# Nanobody design against a Streptomyces acyl carrier protein

Target, an acyl carrier protein from Streptomyces: MNQLTYTDLKALILACRSDLEELFESGDLSDTTFDEIDFDSLSRTELAEKINDSSGKEIPDDIVFEAATPRVLLEKVNAYLTGT

Starting nanobody, numbered sequentially along the chain: QVQLQESGGGLVQPGGSLRLSCAASGFTSSIRIMGWFRQAPGKEREFVAASIRRLGITNYADSVKGRFTISTDNAKNTVYLQMNSLNSGDTAVYYCAAKLSPGGRIKSPSEYNYWGQGTQVTVSS

Predicted structure:
């Protein structure tokens, strides 16, 4: 996979935190902070691993840990994957 | 540590309206979701509506969507349920509930940490 879609990222987030499924079904969380949904450092680490496995690249940890929202994370990951 | 008090229940004709209120007190900053549930005689408590605080997101049971509206007054720590186009299937005790976590099953009563005493809504001609 060369780039992620939001649907791809949502699936990876839910693979880390399946308990958030109903929250994601209730509305668009792309601009909600990870802190607002209690997405802790363990979950962030797991998400980083899943992104690496999915993309076949080693995304810098600071991208995954510093992105405040899913939208920002998706944008930064895709920028890294395309070299921009 | 959180107390919830419902009000606004009563007897109403089919097609009528009621507005329920739920006032929260105590450590209300810990509340992440405010929900309404209802229980008809001989039935299990069922989900009606929820407001996910700070996210501006609402969730409704299919049976009430378009007829009921949940809203909040954060200054008063109060959540409201405006119930329109009521029918006999809406007859139940309505409960306000508070959930301290955004995760889990929003529609499941077992996920909610605090409950009000309930207010009776009766729809009959």
């Amino acid at each position: 996979m060369n780039q992620l879609t939001y649907t791809d990222l949502k699936a990876l987030i839910l693979a880390c935190r399946s308990d958030l499924e109903e929250l994601f079904e209730s509305g668009d969380l792309s601009d909600t902070t990870f802190d607002e949904i209690d997405f802790d450092s363990l979950s962030r680490t797991e998400l980083a691993e899943k992104i690496n496995d999915s993309s076949g690249k080693e995304i810098p940890d600071d991208i995954v840990f510093e992105a405040a929202t899913p939208r920002v994370l998706l944008e930064k990951v895709n920028a890294y994957l395309t070299g921009t | 540590q959180v107390q919830l008090q419902e009000s606004g229940g009563g007897l109403v004709q089919p097609g009528g309206s009621l507005r329920l209120s739920c006032a929260a007190s105590g450590f209300t900053s810990s509340i992440r979701i405010m929900g309404w549930f209802r229980q008809a005689p001989g039935k299990e408590r069922e989900f009606v509506a929820a407001s996910i605080r700070r996210l501006g997101i609402t969730n409704y049971a299919d049976s009430v969507k378009g007829r009921f509206t949940i809203s909040t007054d954060n200054a008063k720590n109060t959540v409201y349920l405006q119930m329109n186009s009521l029918n006999s299937g809406d007859t139940a005790v309505y409960y306000c509930a508070a959930k301290l976590s955004p995760g889990g099953r929003i529609k499941s009563p077992s996920e909610y940490n605090y409950w009000g005493q309930g207010t009776q809504v009766t729809v009959s001609s």

All structures and binding effects described here come from computation rather than experiment.

## The three CDR loops

The first design carries P102R in the nanobody's CDR3, and computed binding goes down. In the starting sequence, which remains the baseline, P102 rests against target I37 and D38. With arginine there, the nanobody cannot be placed reliably. A nearby acid might seem to invite a positive charge, but the long, polar side chain probably fits poorly beside I37.

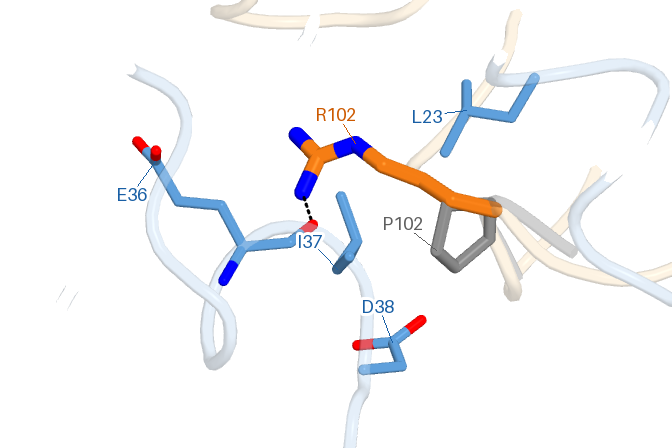
P102R with target L23, E36, I37 and D38, showing the old side chain in gray, the new one in orange and the target's residues in blue. Here and below, any dashes link polar atoms that lie close in one sampled model; the description keeps to bonds found in a majority of the models.

I57H, in CDR2, leaves computed binding about level. Like isoleucine, histidine lies against target S26 and G27. It also reaches D28 and forms hydrogen bonds to S26 and the D28 backbone. Meanwhile, nanobody N59 loses its hydrogen bond to S26 and L55 loses contact with target E36, which may cancel the gains. The baseline keeps I57.

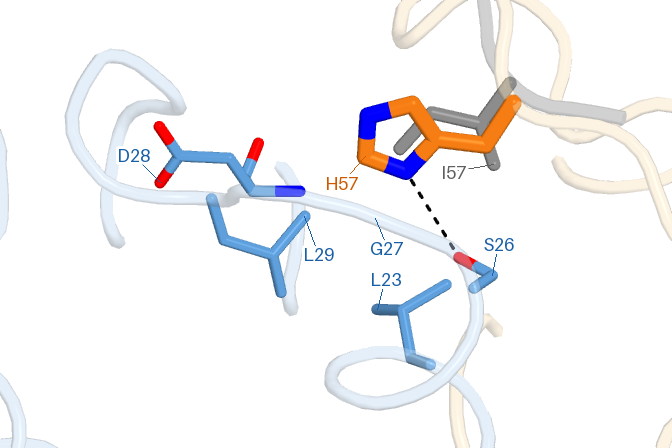
I57H beside target S26, G27 and D28.

The CDR3 mutation R105V is predicted to destabilize the complex and is dropped. R105 only grazes target E22, and the valine design has no dependable binding mode, so direct contacts explain little. The arginine may supply longer-range attraction to this acidic surface, or help shape its own loop.

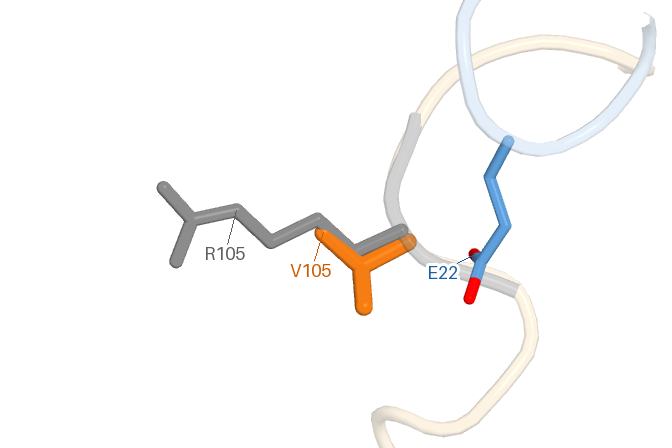
R105V near target E22.

With R32S in CDR1, computed binding falls. The baseline's arginine forms a salt bridge with target D38 and a hydrogen bond to the backbone of target E36, whereas the serine design finds no convincing fit. Short and uncharged, serine is unlikely to replace those interactions. R32 stays.

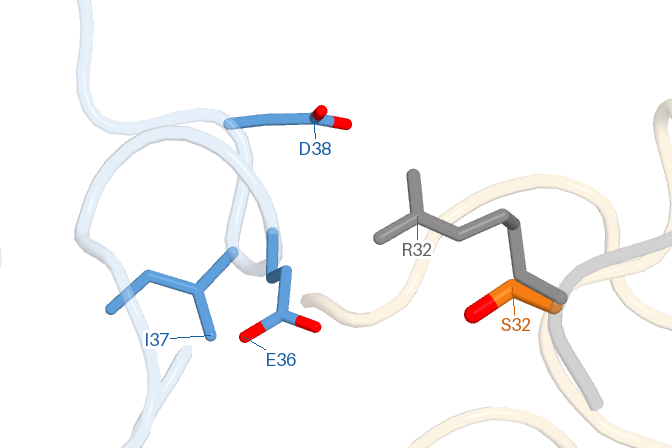
R32S with target E36, I37 and D38.

## Along the target's helix, D19 to S26

Computed binding drops sharply with G104V in CDR3. The glycine's backbone is hydrogen-bonded to the backbone of target D19, and with valine the nanobody's position becomes uncertain. Such a close approach between main chains may leave no room for a branched side chain, or may need a backbone conformation that only glycine adopts easily. The mutation is discarded.

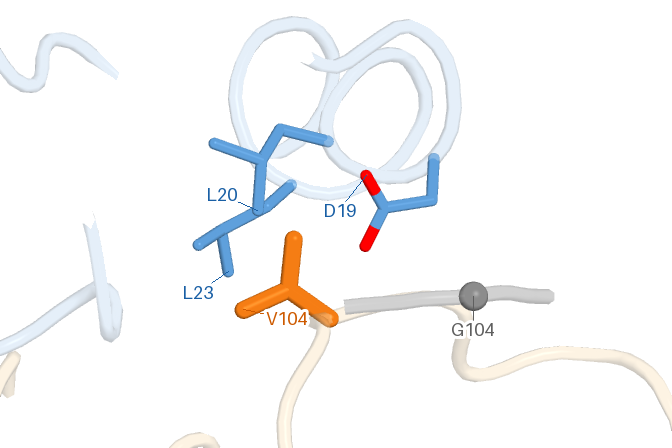
G104V laid onto the baseline's pose, with target D19, L20 and L23.

I52L, in CDR2, makes little difference to computed binding. Both side chains sit against target L23. They have the same size and similar hydrophobicity, so moving the branch point appears to matter little to this nonpolar contact. The baseline is unchanged.

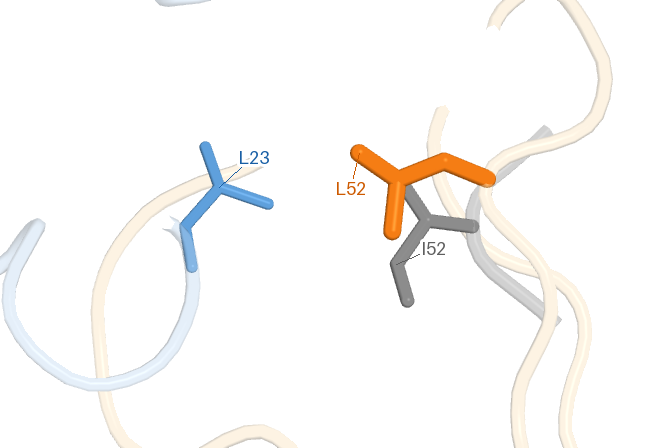
I52L beside target L23.

Back in CDR3, G104Q is predicted to destabilize the complex severely. Glutamine is polar and more flexible than valine, yet this design also lacks a trustworthy docked structure in which to look for the backbone bond to target D19. Since such different residues fare alike, the likely problem is having a side chain here at all. G104 is retained.

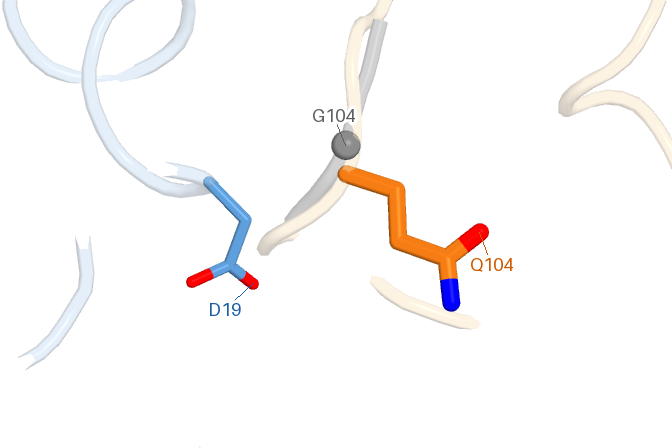
G104Q with target D19.

The neighboring mutation R105E sends computed binding far down and is not kept. No clear placement emerges, and arginine's marginal contact with target E22 seems too small to explain the loss. Charge offers a consistent reading: neutral valine costs something, and negative glutamate costs more. Repulsion from E22 and nearby target acids could account for the difference.

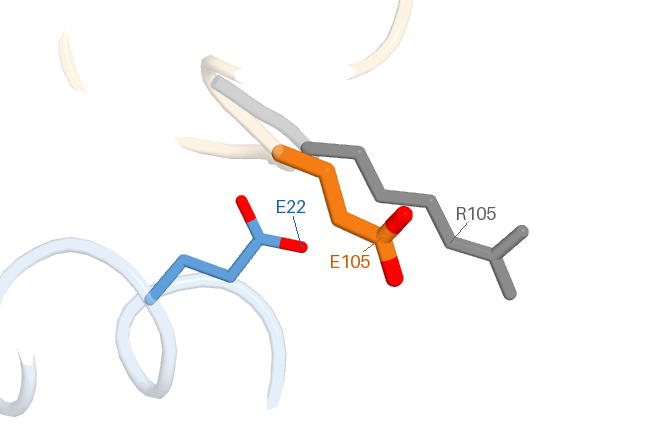
R105E laid onto the baseline's pose, near target E22.

Computed binding holds roughly steady with I106Y in CDR3. Tyrosine preserves both the packing against target E22 and the hydrogen bond to it from the nanobody backbone. It trades contact with target L23 for packing and a hydrogen bond at S26, and nanobody K107 now leans on E22. However, N59 again loses its bond to S26, suggesting that the serine merely changes partners. I106 stays in the baseline.

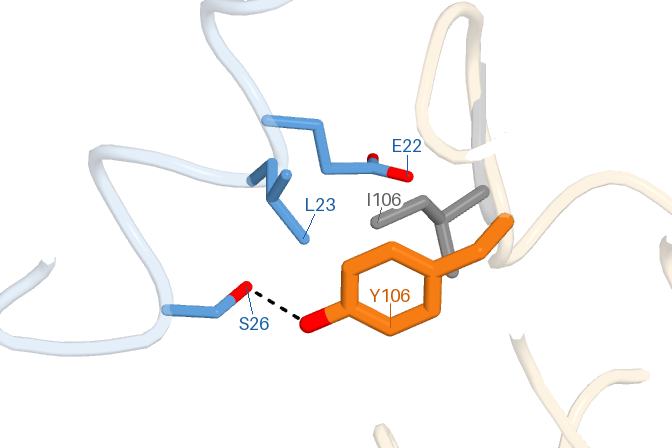
I106Y with target E22, L23 and S26.

N59D, in CDR2, lowers computed binding and is set aside. Asparagine hydrogen-bonds to target S26, while the aspartate design cannot be positioned with confidence. The two residues are nearly the same shape, but aspartate lacks the amide's hydrogen bond donor and brings a negative charge toward an acidic target. Either difference could be responsible.

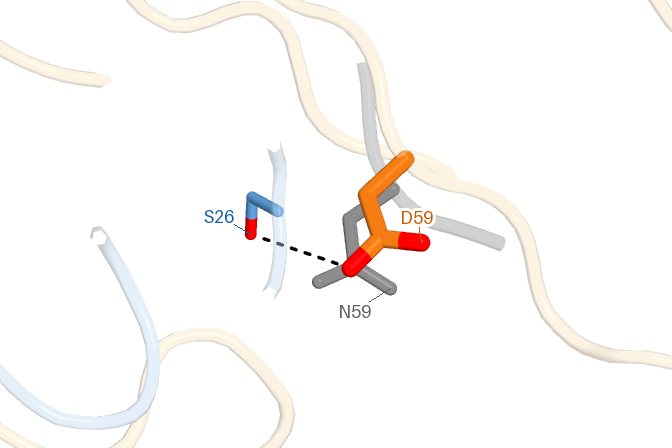
N59D beside target S26.

## Around target I37 and D38

P102V, in CDR3, is predicted to stabilize the complex, and this design becomes the baseline. Where proline touches target I37 and D38, valine touches L23 and I37, exchanging a charged neighbor for a hydrophobic one. Taken with P102R, this suggests that the site suits a compact nonpolar side chain. Release from proline's backbone constraint may also contribute.

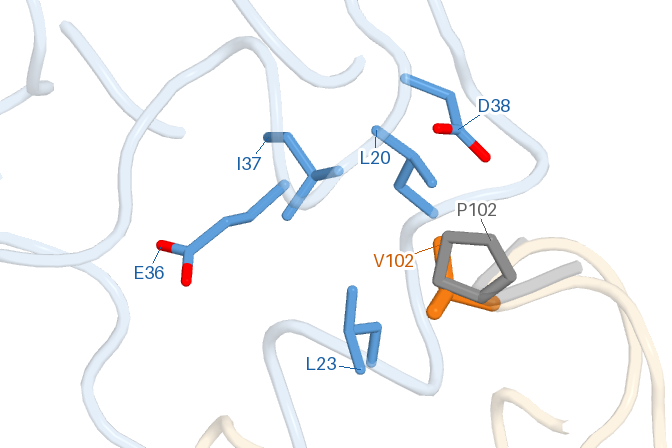
P102V among target L20, L23, E36, I37 and D38.

Adding R32Y in CDR1 to the new baseline brings computed binding down steeply. Tyrosine hydrogen-bonds to target D38, but the salt bridge and the bond to the E36 backbone are gone. New packing elsewhere, of nanobody L55 on target L23, V102 on D38 and R105 on E22, does not compensate. Arginine's charge and reach appear to matter, and it is kept.

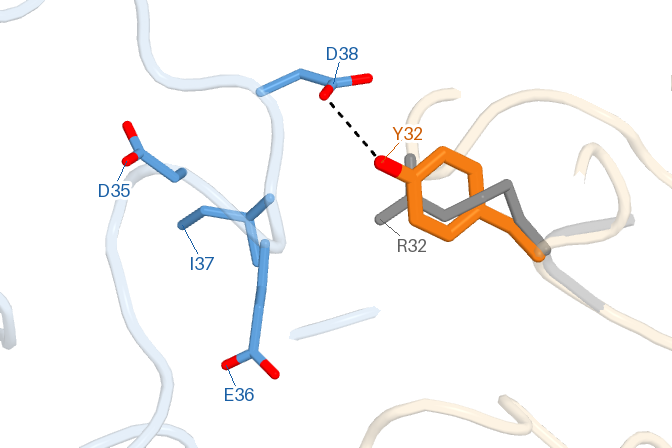
R32Y with target D35, E36, I37 and D38.

G103R, in CDR3, is predicted to leave the complex about as stable as before. Glycine only skims target D19 and L20, while arginine forms salt bridges with D38 and D40, bonds to the D38 backbone and presses against R17 and D38. Nanobody K107 gains packing on target E22, I57 loses it on target G27 and L29, and G104 still bonds to D19, though no longer backbone to backbone. These shifts, together with repulsion from target R17, may offset the salt bridges. The baseline keeps G103.

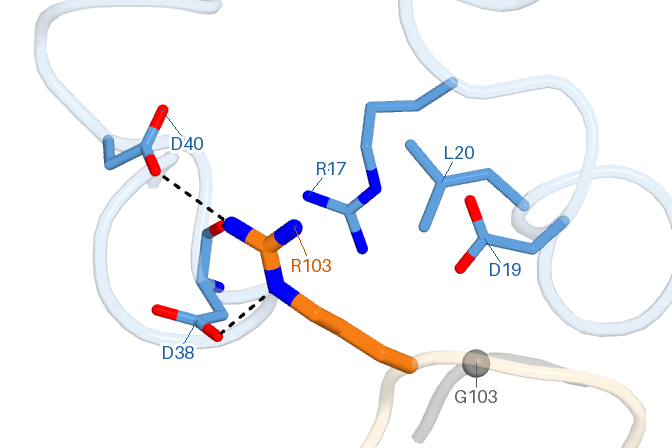
G103R with target R17, D19, L20, D38 and D40.

## Facing target L23 and E36

With I52W in CDR2, computed binding goes up, and the mutation joins P102V in the baseline. Isoleucine reaches only target L23, whereas tryptophan spreads across E22, L23 and S26. Packing around L23 also reorganizes, with nanobody L55 and I57 gaining contact as V102 and I106 lose it. Because leucine makes little difference here, the gain plausibly comes from the broad ring covering more of the helix.

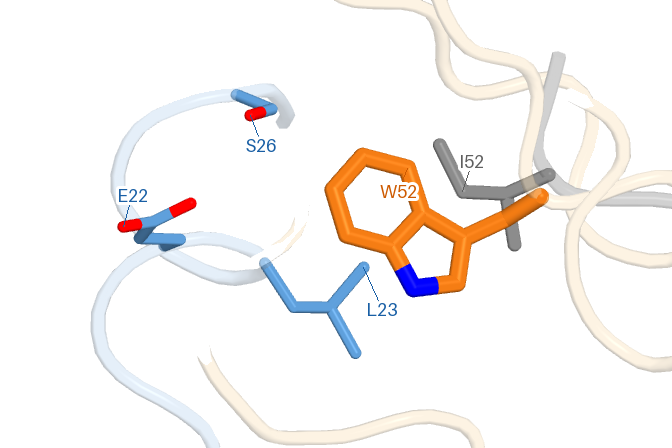
I52W against target E22, L23 and S26.

R32Y in CDR1, now on the baseline containing W52, is again predicted to destabilize the complex. This time tyrosine only brushes target E36 and D38, replacing neither arginine's hydrogen bond nor its salt bridge. The added packing in CDR2 apparently does not make these polar contacts dispensable, and R32 remains.

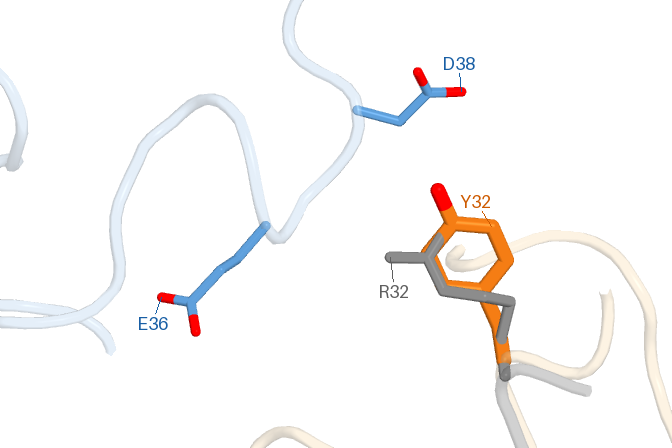
R32Y near target E36 and D38.

Shortening a CDR2 side chain with L55V reduces computed binding, so leucine is retained. L55 lies against target L23 and E36, while valine loses both and touches T32 instead. Both residues are hydrophobic, which points to reach or shape as the cause: valine is probably too short to span the same gap.

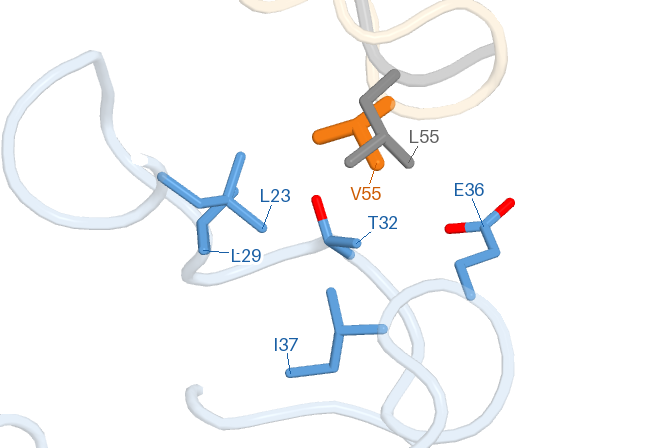
L55V with target L23, L29, T32, E36 and I37.

## The whole interface

The best design is I52W/P102V. Its computed binding is far above that of the starting nanobody, and its interface is predicted with confidence.

Final sequence: QVQLQESGGGLVQPGGSLRLSCAASGFTSSIRIMGWFRQAPGKEREFVAASWRRLGITNYADSVKGRFTISTDNAKNTVYLQMNSLNSGDTAVYYCAAKLSVGGRIKSPSEYNYWGQGTQVTVSS

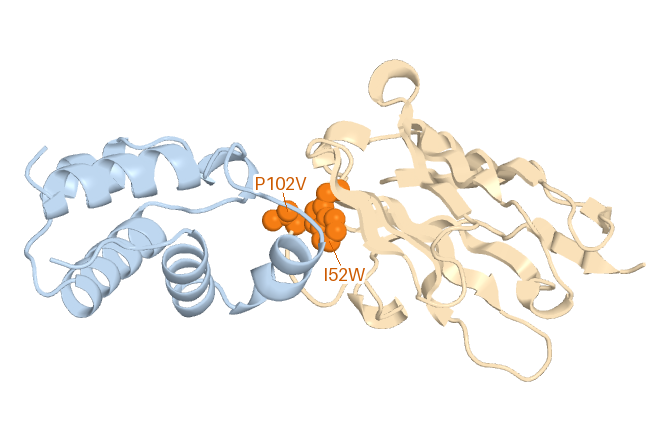
The final complex, with the target in pale blue, the nanobody in pale orange and the I52W/P102V side chains as orange spheres.

The predictions favor a hydrophobic center over target L23 and I37, with side chains sized to their sites. On the nanobody, that means a broad aromatic at 52, leucine's reach at 55 and a compact nonpolar residue such as valine at 102. I57 extends this packing along target S26, G27 and L29.

Around that center, they favor keeping the nanobody's polar anchors: arginine at 32 for target E36 and D38, a neutral amide at 59 for S26, and glycine at 104 for the close backbone approach to D19. Arginine is also preferred at 105, probably for its charge. Position 106 bonds to target E22 through its own backbone and accepts either isoleucine or tyrosine.

The changes to avoid, by these predictions, are acids at 59 or 105, a side chain at 104, arginine at 102, a shorter residue at 55 and loss of R32 or R105. Extra hydrogen bonds or salt bridges from 57, 103 and 106 are tolerated, but each comes with contacts lost elsewhere and brings no clear gain in computed binding.